# Sequence changes in a nanobody modelled against a bacterial glutaredoxin

The target is a bacterial glutaredoxin with the sequence: MSTTHEKIDQIVKGHPVVLFMKGTAQFPMCGFSGRAIQILKACGVDKPHTVNVLEDDEIRQGIKDYANWPTIPQLYVKGEFIGGSDIMMEMYQSGELQPLLAA

The starting binder is a nanobody (VHH) with the sequence: QVQLVESGGGLVQPGRSLRLSCAASGYTGVLARMAWYRQAPGKQRELVASILVNGYTKYADSVKGRFTISRDNGKNTVYLQMNSLKPEDTAVYYCNVLSSSYWGQGTQVTVSS

Predicted structure:
Amino acid sequence: MSTTHEKIDQIVKGHPVVLFMKGTAQFPMCGFSGRAIQILKACGVDKPHTVNVLEDDEIRQGIKDYANWPTIPQLYVKGEFIGGSDIMMEMYQSGELQPLLAA
Amino acid sequence: QVQLVESGGGLVQPGRSLRLSCAASGYTGVLARMAWYRQAPGKQRELVASILVNGYTKYADSVKGRFTISRDNGKNTVYLQMNSLKPEDTAVYYCNVLSSSYWGQGTQVTVSS
Repeated sequence: MSTTHEKIDQIVKGHPVVLFMKGTAQFPMCGFSGRAIQILKACGVDKPHTVNVLEDDEIRQGIKDYANWPTIPQLYVKGEFIGGSDIMMEMYQSGELQPLLAA
Repeated sequence: QVQLVESGGGLVQPGRSLRLSCAASGYTGVLARMAWYRQAPGKQRELVASILVNGYTKYADSVKGRFTISRDNGKNTVYLQMNSLKPEDTAVYYCNVLSSSYWGQGTQVTVSS
């Protein structure tokens, strides 16, 4: 298991809500990351733990391998991979994302 | 490349039961959401039931009390126990995981006298 894998594992298990994204919550650097932040805000999660992958190329590449998911952003809740921007939108619209985040 | 295989459909009389299964392969983690949808002729596909990795379940009102969704996280397999079947439950039932992009081929359920 790589050192990058261990770092990612510690991050996702160390916080109840983790979003790997391009940019920051205040200044998202892509539309998909911006949407993910807005969905979390709409679900009442105003200050998720965010990881800006543009600041760390090893994390950026490693997160894609960690969940076997090819794109950014990536949402983790209580250590479990939930999905990216499209999955978050679908789960938000269906009313399923909110109880996952509250629990 | 997630692959989904549904099974357990068939022709049954009203009041009888069926159990649907869907096995997901090609994904090494635990799937956050697994769901059953159905589509009757001439109607839009609708959610029947969903189950999240934390155990939270959601059911369409029309199936509450009759259908039970469950999952085996070790096998990435979702089940739908359908009791007290009615003619209105006749549809193709689809397994869905992760997002609207990952669907099975569907299994026909026909409830008829």

The site combines a strand of the target (E80, F81 and I82), a largely helical stretch from D86 to L100, and a loop bearing N68 and W69. Hydrophobic side chains such as I87, M91 and L100 share this surface with the acidic E90 and E96. In the starting design, the binder's CDR1 loop meets target I82, M91 and E96, CDR2 reaches E80 and the region from M91 to L100, and CDR3 lies against W69, I87 and E90.

Binding has not been measured, and all structures and outcomes here are computed by a structure prediction model. Residues are numbered sequentially along each chain, without an antibody numbering scheme. Each round applies a change to the incumbent, the best design so far, and is judged against it.

## 1. A to L at position 32

The binder's A32, in CDR1, rests against I82 on the target's strand. With leucine in its place, the design ranks worse, and the starting design remains the incumbent. The model cannot place the variant reliably, so its contacts are unknown. One possibility is that the space next to the strand admits a methyl group but not a larger, branched side chain.

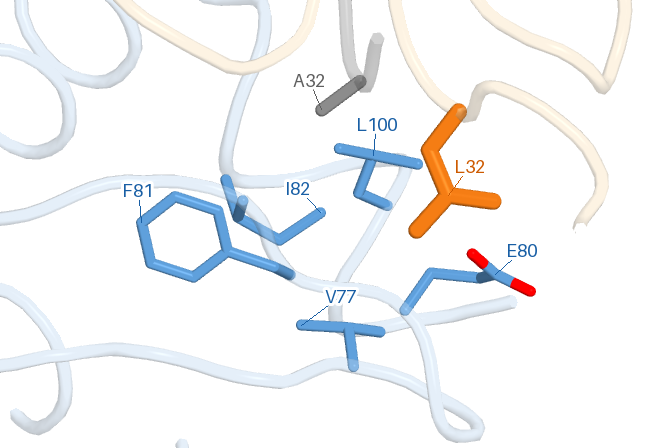
A to L at binder position 32, with the old side chain in gray, the new one in orange and target residues, including E80, F81 and I82, in blue. Dashes in these pictures mark polar contacts in a single prediction; only those that persist from model to model count as bonds in the text.

## 2. S to A at position 99

In CDR3, S99 contacts target I87, and alanine removes its hydroxyl. The predicted effect is negative, so serine stays. No dependable pose emerges, and since the serine has no identified hydrogen bond to the target, the contacts do not explain the result.

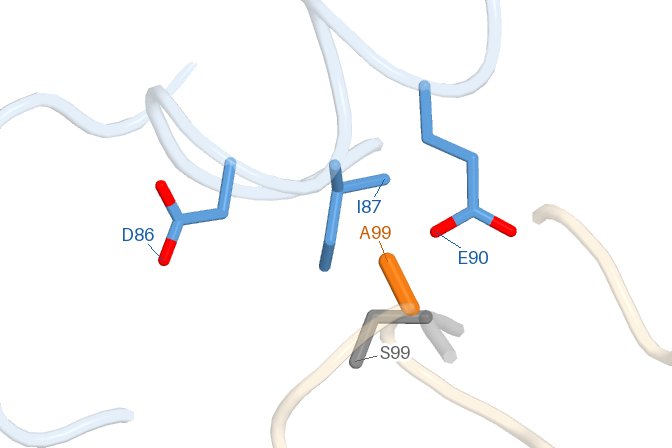
S to A at binder position 99, beside target D86, I87 and E90.

## 3. N to T at position 54

N54 of CDR2 lies against target L100. Changing it to threonine gives a design that is less likely to bind, by the model, and the change is dropped. The variant's placement is uncertain. Threonine branches close to the backbone and may suit this loop less well than asparagine, which often occupies tight turns.

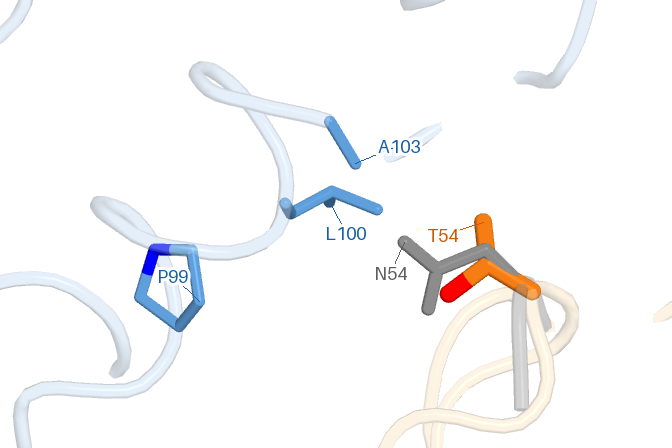
N to T at binder position 54, overlaid on the earlier pose near target P99, L100 and A103.

## 4. S to N at position 99

Asparagine puts a larger polar group where the binder's S99 meets target I87. This variant is inferior by the score and is set aside. Its docking is unresolved, although crowding against the helix is a plausible cause.

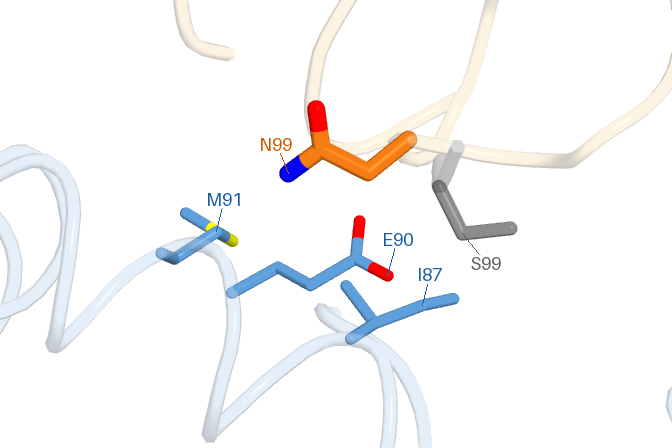
S to N at binder position 99, with target I87, E90 and M91.

## 5. Y to T at position 27

Y27 in CDR1 only grazes target A67 and F81. The threonine variant is expected to be a weaker binder, leaving the incumbent in place. The model finds no convincing arrangement for the pair. Such light contacts hardly account for the loss, so the ring may instead help to shape CDR1.

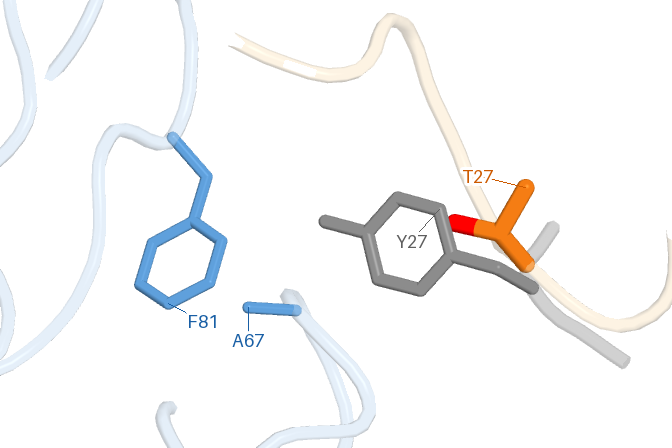
Y to T at binder position 27, near target A67 and F81.

## 6. L to M at position 52

The CDR2 residue L52 sits against target M91, and methionine preserves its hydrophobic character. The design ranks worse, and leucine is retained. No new contacts can be assigned with confidence. A flexible, unbranched chain may fit against M91 less firmly than leucine does.

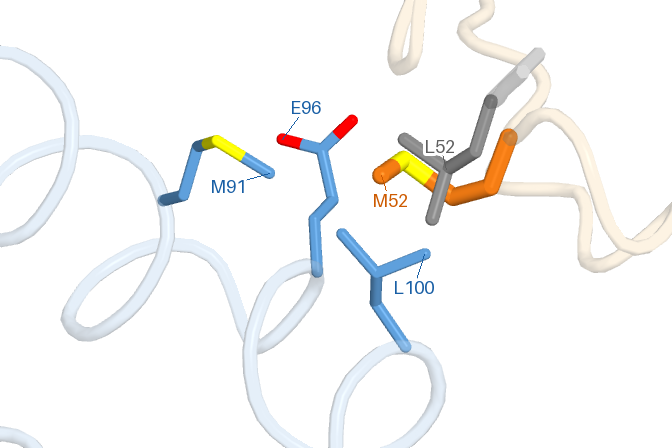
L to M at binder position 52, with target M91, E96 and L100.

## 7. R to Y at position 33

R33 in CDR1 lies along target M91 and E96 and forms a salt bridge with the latter. For tyrosine the predicted effect is negative, and the incumbent stands. The resulting pose is too uncertain to interpret. A ring could supply nonpolar contact, but it lacks the positive charge that probably matters beside E96.

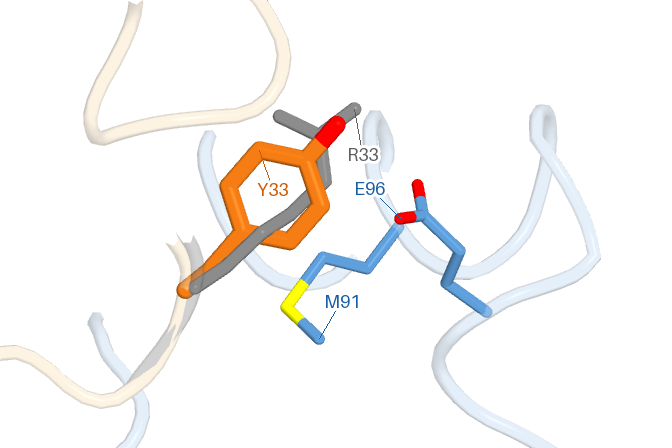
R to Y at binder position 33, overlaid on the earlier pose with target M91 and E96.

## 8. R to T at position 33

Threonine removes both the charge and the length with which the binder's R33 engages target M91 and E96. By the model, this design is less likely to bind, so arginine stays. Again the complex is poorly defined. Taken together, the two replacements suggest that this position needs a long, positively charged side chain.

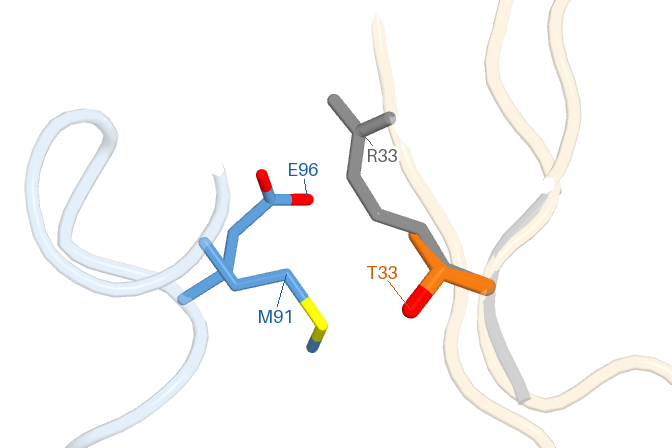
R to T at binder position 33, superimposed on the earlier pose beside target M91 and E96.

## 9. L to N at position 98

L98 in CDR3 contacts target W69 and I87, and asparagine offers a polar side chain of roughly similar shape. The variant ranks far better and becomes the incumbent.

N98 touches the same two residues, but the pose shifts. The binder's V30, in CDR1, gains a backbone-to-backbone hydrogen bond with target N68 and settles against W69 and F81. Meanwhile, binder A32, R33 and N54 lose their packing against target I82, E96 and L100, respectively. The benefit probably comes from this rearrangement, with the more compact asparagine allowing CDR1 to engage the target's loop.

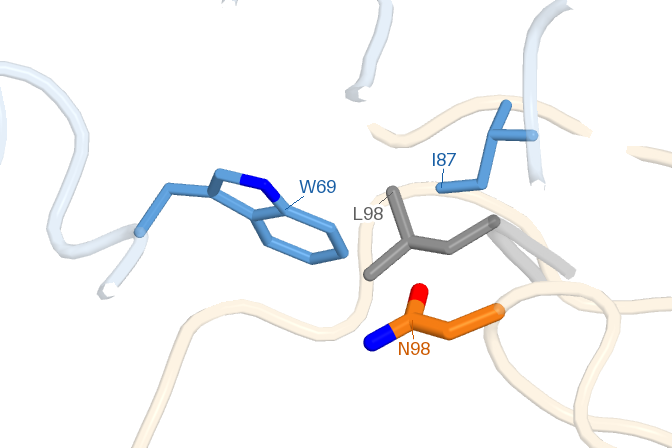
L to N at binder position 98, with target W69 and I87.

## 10. S to Y at position 99

In the new pose, the binder's S99 touches target E90 as well as I87. Introducing tyrosine has a strongly negative predicted effect, and the change is discarded. The model no longer settles on a pose, plausibly because an aromatic ring cannot fit so close to the helix.

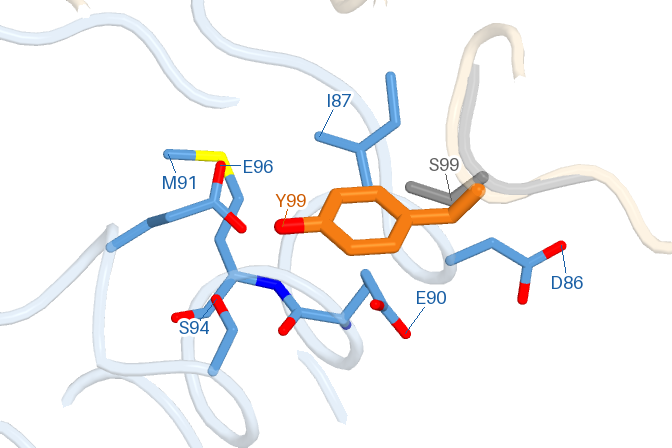
S to Y at binder position 99, overlaid on the earlier pose among target residues including I87, E90 and M91.

## 11. S to A at position 99

Alanine again replaces the binder's S99, which now neighbours N98 and contacts target I87 and E90. The design is superior by the score and takes over as incumbent. A99 keeps both contacts, and its methyl group may fit there without the cost of burying a hydroxyl. The same change is unfavourable in round 2, so its value appears to depend on the pose that accompanies N98.

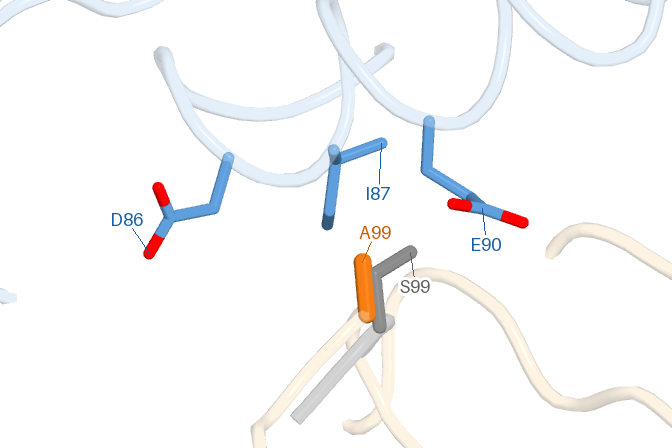
S to A at binder position 99, next to target D86, I87 and E90.

## 12. G to L at position 29

G29 of CDR1 makes only marginal contact with target N68. With leucine here, the design is expected to be a much weaker binder, and glycine is kept. L29 does reach target P70, but an added contact need not be a gain. Glycine's flexibility may be what lets the adjacent V30 align with the target's backbone.

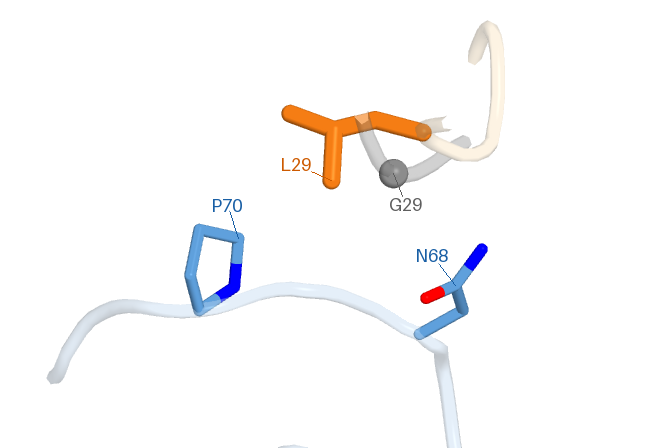
G to L at binder position 29, near target N68 and P70.

## 13. Y to L at position 56

The CDR2 residue Y56 now rests on target L100. Exchanging it for leucine makes the design far inferior by the score, so tyrosine remains. L56 still touches L100, and the contacts alone do not explain the drop. The broad ring may cover this edge of the site more effectively.

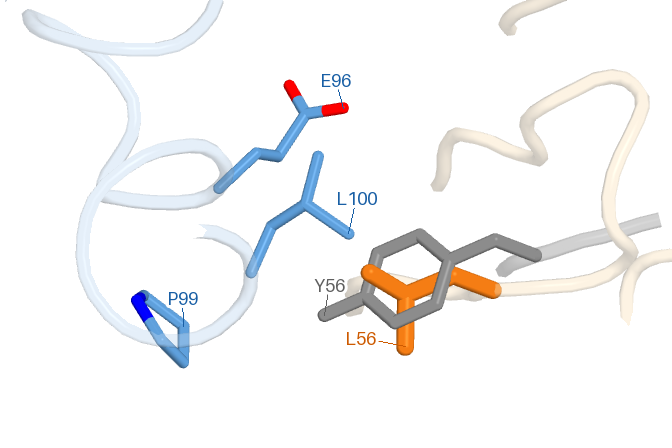
Y to L at binder position 56, with target E96, P99 and L100.

## 14. K to F at position 58

K58 in CDR2 lies against target E96, and phenylalanine trades its charge for an aromatic ring. The predicted effect is positive, and the change joins N98 and A99 in the incumbent. F58 contacts target G95 as well as E96. The lysine has no identified salt bridge to lose, and the flat ring probably benefits from the backbone that glycine leaves exposed.

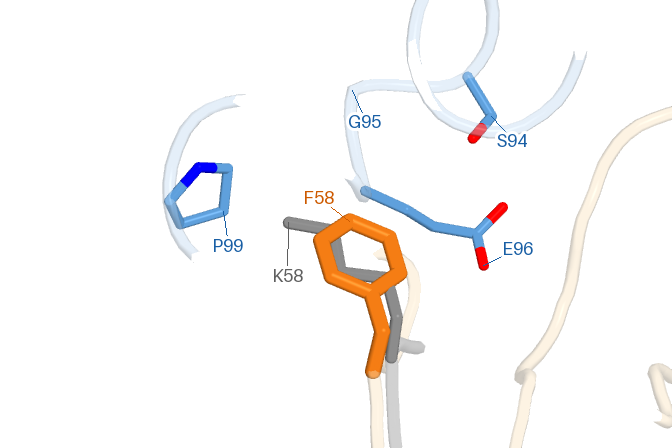
K to F at binder position 58, beside target S94, G95, E96 and P99.

## 15. A to R at position 99

Arginine brings a long, positive side chain to the point where the binder's A99 meets target I87 and E90. The variant ranks far worse and is not kept.

R99 loses I87 and only brushes E90. Binder L52 and N54 gain contacts with target I82 and E80, respectively, but the backbone hydrogen bond from binder V30 to target N68 disappears. As with tyrosine, bulk seems to disturb the fit, even with an opposite charge nearby.

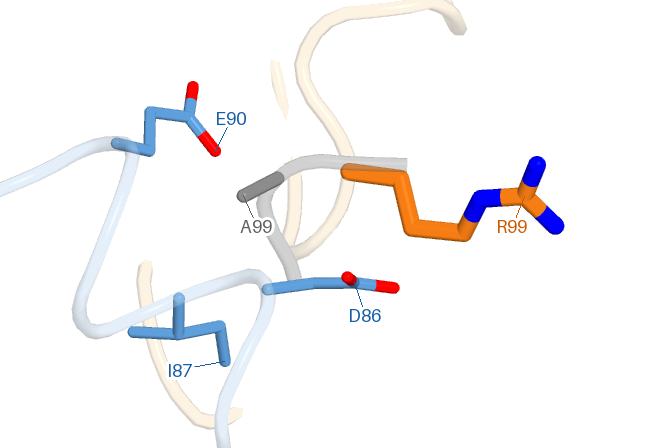
A to R at binder position 99, with target D86, I87 and E90.

## 16. N to L at position 98

This change restores the original leucine where the binder's N98 contacts target W69 and I87. By the model, the design is much less likely to bind, and asparagine is retained.

L98 touches W69 but not I87. Binder V30 loses its hydrogen bond to target N68 and its contact with W69, while binder R33 parts from I87. The reversal supports the inference from round 9 that position 98 governs how CDR1 sits.

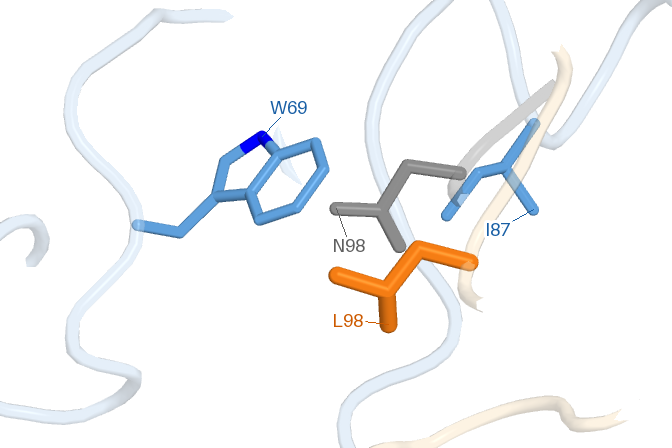
N to L at binder position 98, beside target W69 and I87.

## The final design and the target's preferences

The best design is the incumbent from round 14, carrying L to N at position 98, S to A at position 99 and K to F at position 58. It ranks far better than the start, and its interface is predicted with confidence.

Its sequence is: QVQLVESGGGLVQPGRSLRLSCAASGYTGVLARMAWYRQAPGKQRELVASILVNGYTFYADSVKGRFTISRDNGKNTVYLQMNSLKPEDTAVYYCNVNASSYWGQGTQVTVSS

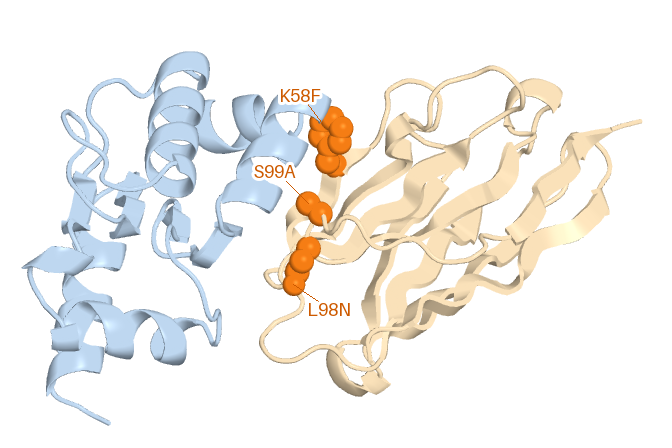
The final complex, with the target in pale blue, the binder in pale orange and the side chains that differ from the start as orange spheres.

The predictions favor a compact CDR3, with asparagine at position 98 against target W69 and I87 and, once that is present, alanine at 99 against I87 and E90. In CDR1 they favor glycine at 29 and arginine at 33, which lies on target I87 and M91 and pairs with E96. In CDR2 they favor leucine at 52 against target M91, tyrosine at 56 against L100, and phenylalanine at 58 over G95 and E96.

Several untested positions also carry the modelled interface. Binder V30 bonds to the backbone of target N68 and contacts W69 and F81, while binder S50 hydrogen-bonds to E96. From the framework, Y37 hydrogen-bonds to target E90 and L47 rests on E96. Binder A32 now meets target F81, although the preference for it, like those for Y27, R33, L52 and N54, is tested only in the starting design.

The predictions count most strongly against leucine at binder positions 29, 56 and 98 and bulky side chains at 99. More generally, they favor preserving the backbone contact between CDR1 and the target's N68 loop over gaining side-chain contacts at its expense.